Client: My target is a DUF86 domain-containing protein from Bacteroidales: MRQVNPEKESIYYIQQWSKEINCADDFLASMDKVMVFNACVMRLQVIGEQVGKLLSLQPSPLSEYKEIPWLAIYDMRNLISHEYSNVDEQIVFTTIKNDLIELDKVITVLLNKYL

My starting design is a 66-residue minibinder: SEAWRERGLRYLSRFLREAGEVLARGYPLIEAGAVSEAAAEEFRESAREVDRTARELMRALGIDPD

Structure prediction before any mutation:
């Protein structure tokens, strides 16, 4: 549970920082938005590592939430940075807009259940 | 187990390399004055969380981060 709180903090910041990002190309529209992209990538790397740590526990507290693709979330940093000089803005955008909302719902349930 | 530790060390190495590459891209933009202070602070906050995560992973693997 304690590790879930740092994950929710990163989700909150990604959501706040990406409010004006409506397509992947928006990340490249200015140097400030490139920096937002970099900040978001680092936060996704953090989320992925923490999810991986939770998945390795026996029993894992995440096993109750089979609807969420935890292994895919854990692996997403590989997809983001598989060739660092060519980080894929489309993957980052899709992850932020599609996966974070459901992750936020699950973290909210975990906080209510174990607080 | 030894297998878990080996997987953990590989993940630590990859995490440090990949995060370091993003850090190496972002800090020169701050130093050049190419970004607003708000954008720079967002980057620094994320860099602090990367550092915290790396240290937690090191400790879990029995590595003294200091």
């Amino acid at each position: 549970m304690r590790q879930v709180n740092p994950e929710k903090e990163s989700i909150y910041y990604i959501q706040q920082w990406s409010k004006e990002i409506n397509c992947a190309d928006d990340f490249l529209a200015s140097m400030d938005k490139v920096m937002v992209f970099n900040a978001c990538v680092m936060r996704l790397q953090v989320i992925g590592e923490q999810v991986g740590k939770l998945l390795s526990l026996q029993p894992s507290p995440l096993s109750e939430y089979k609807e969420i693709p935890w292994l895919a979330i854990y692996d997403m940093r590989n997809l983001i940075s598989h060739e660092y000089s060519n980080v894929d803005e489309q993957i980052v955008f899709t992850t932020i807009k599609n996966d974070l909302i459901e992750l936020d719902k699950v973290i909210t349930v975990l906080l209510n259940k174990y607080l | 187990s030894e297998a878990w530790r080996e997987r953990g060390l590989r993940y630590l190495s990859r995490f440090l390399r990949e995060a370091g590459e993003v850090l190496a891209r972002g800090y020169p933009l701050i130093e050049a004055g190419a970004v607003s202070e708000a954008a720079a602070e967002e980057f620094r906050e994320s860099a602090r969380e990367v550092d915290r995560t790396a240290r937690e992973l090191m400790r879990a693997l029995g590595i003294d981060p200091d």

Where does it sit?

Consultant: Its two helices lie across a mostly helical site. The target offers a nonpolar stretch of Met31, Met35 and Met42, along with Trp17 and polar residues including Asn38, Arg43, Gln45, Glu49 and Arg77. All structures and outcomes here are computed, not measured.

Client: Does Glu31 to Arg make this binder stickier?

Consultant: No, it is predicted to be less sticky. Binder Glu31, on helix 1, has no lasting target contact and the candidate cannot be placed reliably, so contacts don't explain this.

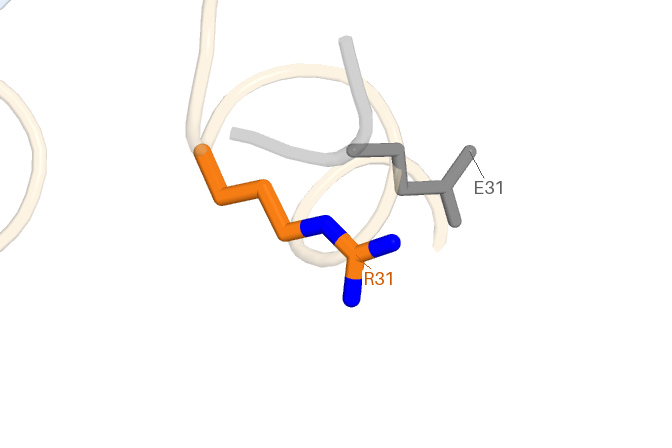
Glu31 to Arg is overlaid on the earlier pose, old side chain gray and new orange, with no target residue (blue elsewhere) close enough to draw. Dashes in these pictures mark polar contacts in a single prediction; the text counts only contacts that most of the models share.

Client: How does a candidate with Arg25 to Asn and Leu57 to Asn compare?

Consultant: Its modelled binding is weaker. Arg25, on helix 1, hydrogen-bonds to target Asn38, while Leu57, on helix 2, only grazes target Glu49. The new contacts are uncertain, and neither replacement can be blamed alone.

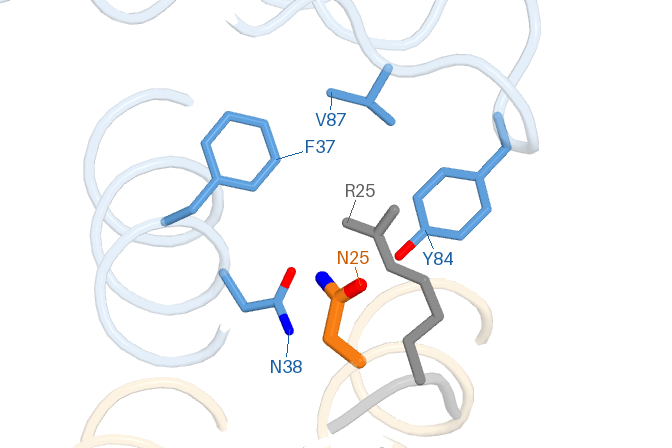
Arg25 to Asn is overlaid on the earlier pose near target Asn38 and Tyr84.

Client: Does Ala34 to Arg with Phe43 to Asn outperform the best design so far?

Consultant: No, it is expected to underperform. Loop residue Ala34 just brushes target Met31, but Phe43, on helix 2, rests against target Met35, Asn38 and Met42. Losing that ring could be costly, though the replacements come together and the new arrangement is unresolved.

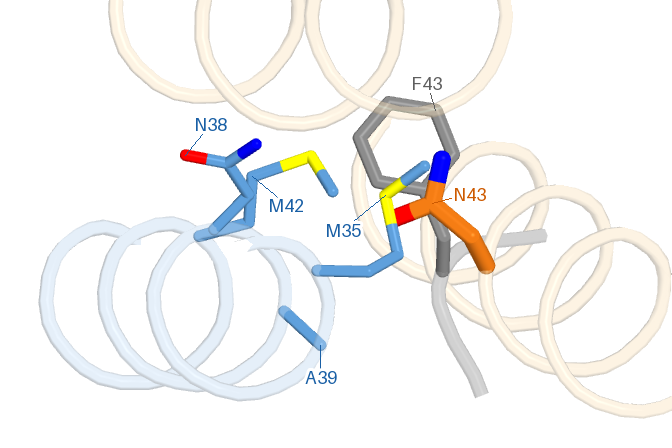
Phe43 to Asn is overlaid on the earlier pose among target Met35, Asn38 and Met42.

Client: What happens if we go with Ser46 to Met?

Consultant: Predicted binding gets weaker. Ser46, on helix 2, nestles against target Met42 and hydrogen-bonds to target Arg43 and the Ala39 backbone. The candidate's placement is unclear, but methionine lacks the hydroxyl and may be too bulky.

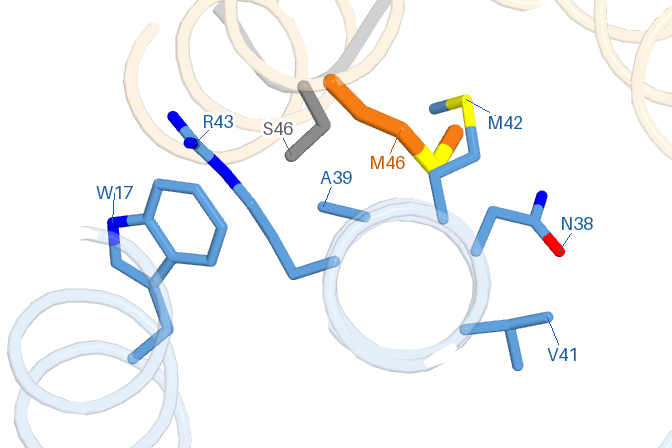
Ser46 to Met is overlaid on the earlier pose beside target Ala39, Met42 and Arg43.

Client: Is the binder stickier with Glu21 to Ile?

Consultant: No, less sticky in the prediction. Glu21, on helix 1, has no consistent target partner, and no dependable structure emerges with isoleucine, leaving the cause open.

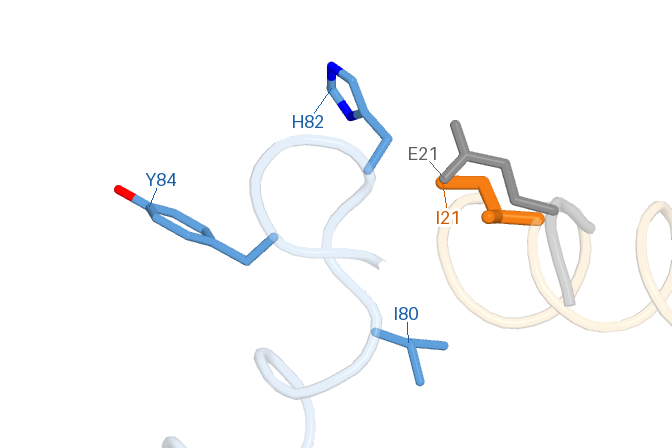
Glu21 to Ile appears with target Ile80, His82 and Tyr84.

Client: Describe binding with Glu49 to Asp plus Val50 to Leu.

Consultant: It is computed to be weaker. On helix 2, binder Glu49 leans on target Arg43 and Val46, and Val50 on target Met42. Shortening one and enlarging the other may spoil the fit, but their new positions and separate effects are unknown.

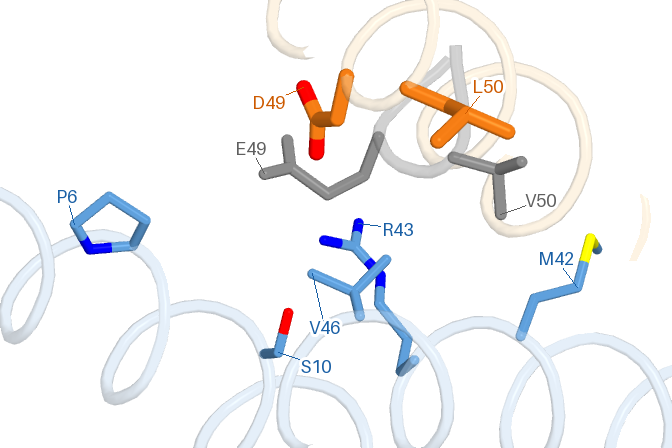
Glu49 to Asp and Val50 to Leu are overlaid on the earlier pose near target Met42, Arg43 and Val46.

Client: Does Phe15 to Arg with Glu45 to Trp beat the best design so far?

Consultant: No, it is predicted to underperform. Phe15, on helix 1, lies against target Gln45 and Glu49, whereas binder Glu45, on helix 2, hardly reaches target Arg43. Lost aromatic packing is plausible, but neither replacement is isolated and the resulting complex is uncertain.

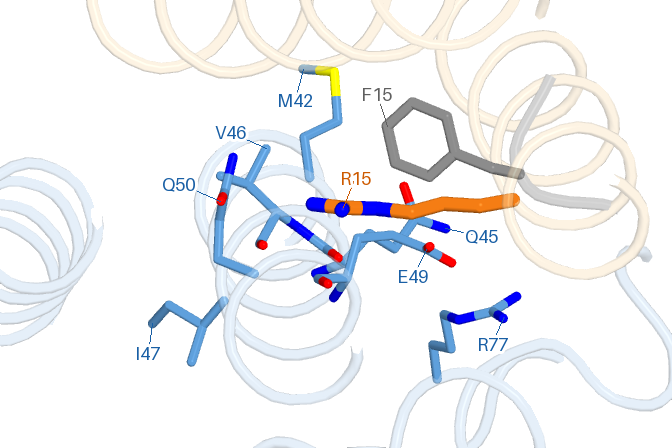
Phe15 to Arg is overlaid on the earlier pose beside target Gln45, Val46 and Glu49.

Client: What does Val22 to Ala do?

Consultant: Modelled binding weakens. Val22, on helix 1, fits against target Asn38 and Met42. Alanine probably leaves that space underfilled, although its contacts cannot be assigned.

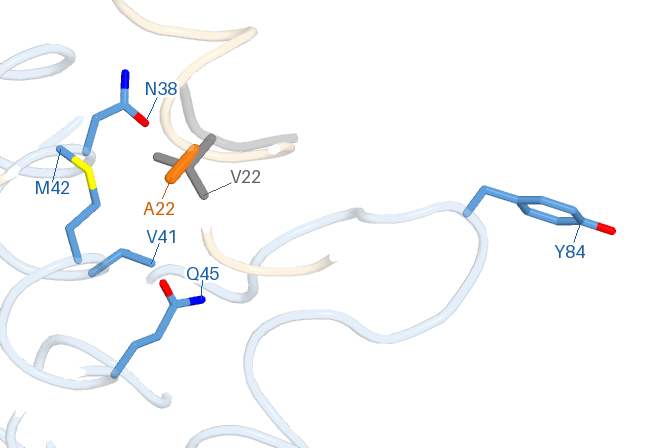
Val22 to Ala appears with target Asn38, Val41 and Met42.

Client: Does Arg25 to Pro make it stickier?

Consultant: No, it is expected to be less sticky. No trustworthy arrangement emerges, but proline cannot reproduce arginine's hydrogen bond to target Asn38 and may also distort helix 1.

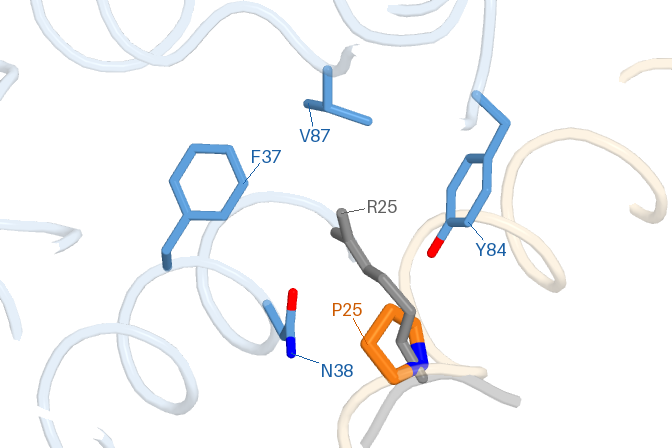
Arg25 to Pro is overlaid on the earlier pose near target Phe37 and Asn38.

Client: How does the Glu56 to Lys candidate bind?

Consultant: More weakly, by prediction. Glu56, on helix 2, hydrogen-bonds to target Gln50. Where lysine sits is unclear, but its side chain cannot accept a hydrogen bond, which may matter.

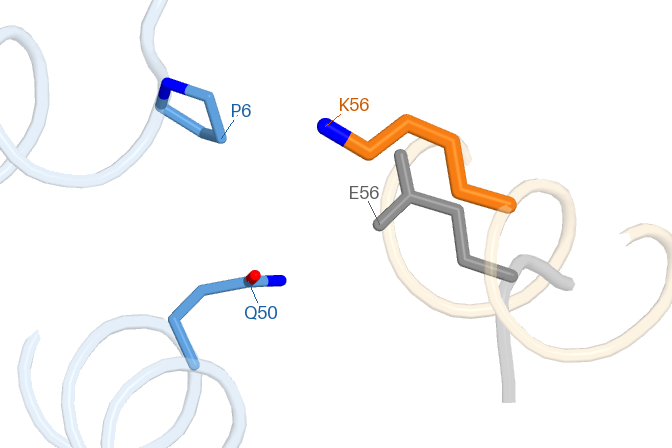
Glu56 to Lys appears with target Pro6 and Gln50.

Client: Does Arg25 to Val outperform the best design so far?

Consultant: No, it underperforms in the modelling, with no settled placement. Like asparagine and proline, valine lacks arginine's reach, so losing the bond to target Asn38 could explain all three.

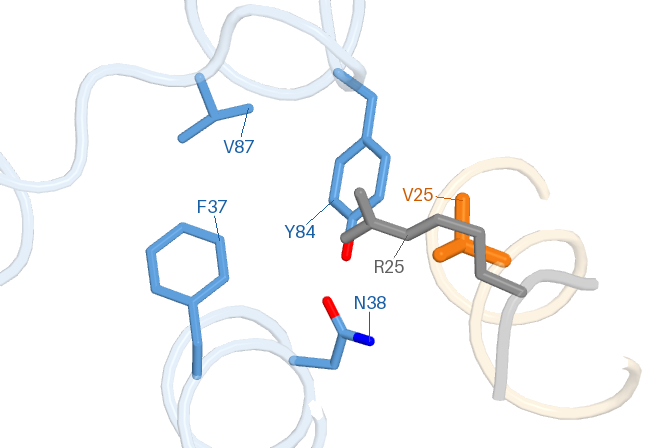
Arg25 to Val appears with target Asn38, Tyr84 and Val87.

Client: What happens with Glu56 to Leu?

Consultant: Predicted binding gets weaker, so the start remains the best design so far. Leucine's contacts are undetermined, but like lysine it removes a hydrogen-bond acceptor for target Gln50, a possible shared cause.

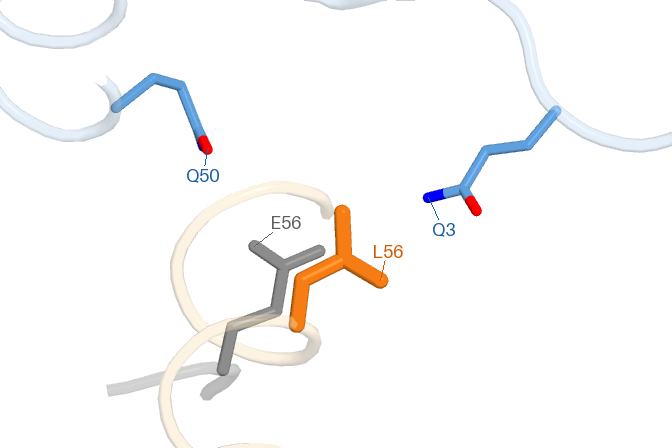
Glu56 to Leu appears with target Gln3 and Gln50.

Client: Does Ala19 to Thr make the binder stickier?

Consultant: Yes, it is predicted to be stickier. On helix 1, alanine only skims target Gln45, while the larger threonine settles against it. That apparently outweighs losing binder Tyr11's hydrogen bond to target Tyr74 and binder Glu18's contact with target Ser81. Thr19 is carried forward.

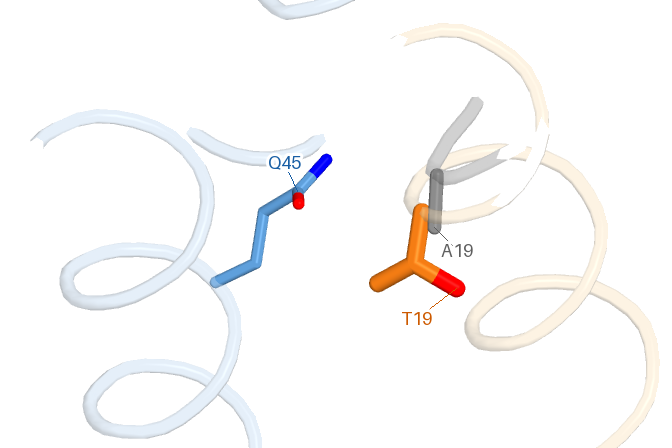
Ala19 to Thr appears with target Gln45.

Client: How does adding Arg14 to Tyr and Thr53 to Lys compare with that design?

Consultant: Computed binding is far weaker. Arg14, on helix 1, sits near the like-charged target Arg77, and Thr53, on helix 2, touches target Glu49. Both replacements look reasonable by charge, and the candidate has no reliable placement, so contacts don't explain the drop.

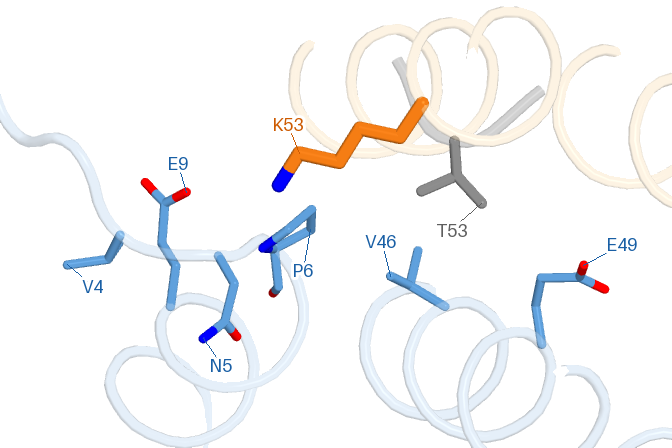
Thr53 to Lys is overlaid on the earlier pose near target Glu9, Val46 and Glu49.

Client: Does Leu29 to Phe outperform the best design so far?

Consultant: No, it is predicted to underperform, so leucine stays. Both side chains meet target Met31 and Met35 from helix 1. The partners alone don't explain it; perhaps the rigid ring fits less well.

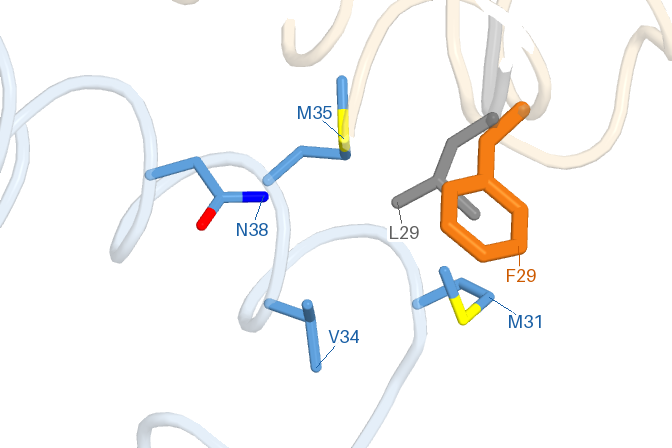
Leu29 to Phe appears with target Met31 and Met35.

Client: What happens to binding with Tyr11 to Arg?

Consultant: It improves greatly in the prediction. Tyr11, on helix 1, rests on target Tyr74, whereas arginine forms a salt bridge with target Glu49. That charge pairing probably drives the gain, and binder Thr53 also picks up contact with target Val46. Arg11 is kept alongside Thr19.

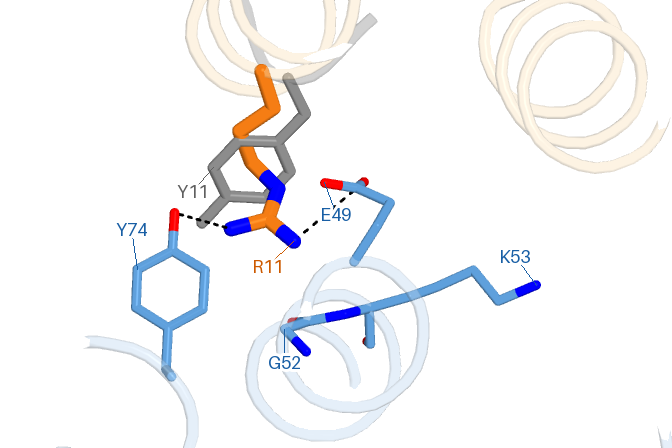
Tyr11 to Arg appears with target Glu49 and Tyr74.

Client: Do Glu42 to Ile and Glu45 to Ser make that design stickier?

Consultant: Yes, stickier as modelled, and both helix 2 replacements are kept. Ile42 retains glutamate's contact with target Trp17, offering the ring a nonpolar partner. Where Glu45 scarcely meets target Arg43, Ser45 hydrogen-bonds to it through backbone and side chain, and also touches Trp17. Binder Thr53 loses its contact with target Val46. Either replacement, or both, could supply the gain.

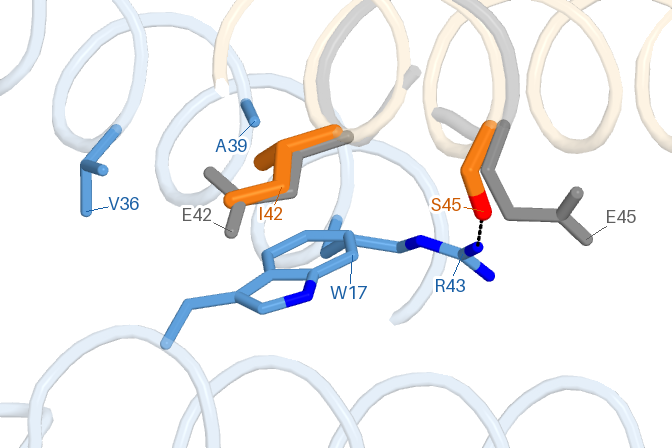
Glu42 to Ile and Glu45 to Ser appear with target Trp17 and Arg43.

Client: Which design is best overall?

Consultant: The one carrying Arg11, Thr19, Ile42 and Ser45, predicted to bind far better than the start, with a confidently modelled interface: SEAWRERGLRRLSRFLRETGEVLARGYPLIEAGAVSEAAAEIFRSSAREVDRTARELMRALGIDPD

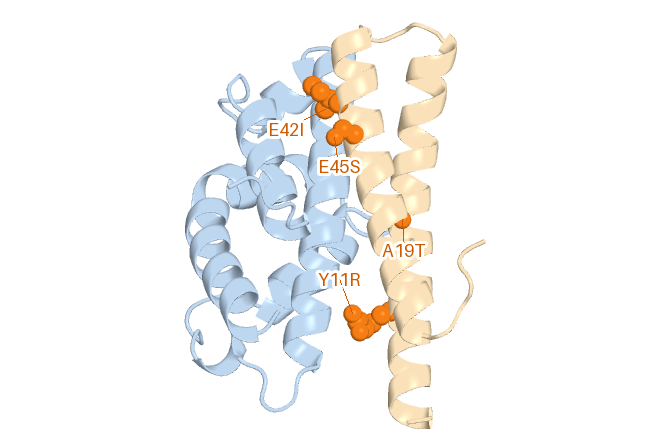
The whole final complex shows the target pale blue, the binder pale orange and side chains differing from the start as orange spheres.

Client: What does this target want from a binder?

Consultant: The predictions favor nonpolar side chains over the target's methionines, supplied by binder Val22, Leu23, Leu29, Ile30, Val35, Phe43 and Val50. They favor opposite charges, with Arg11 facing target Glu49, Arg14 target Asp75 and Glu18 target Arg77, and close packing of Phe15 and Thr19 against target Gln45. Around target Trp17 and Arg43, they favor nonpolar Ile42 together with small hydrogen-bonding Ser45 and Ser46.

On the binder, they argue against shrinking Val22, putting methionine at 46 or putting phenylalanine at 29. More tentatively, since those replacements come in pairs, they discourage removing the rings at 15 and 43 or changing Arg14 and Thr53 together. Glu21, Arg25, Glu31 and Glu56 also seem worth keeping: none holds a steady contact in the final complex, yet replacing them weakens the starting design's predicted binding.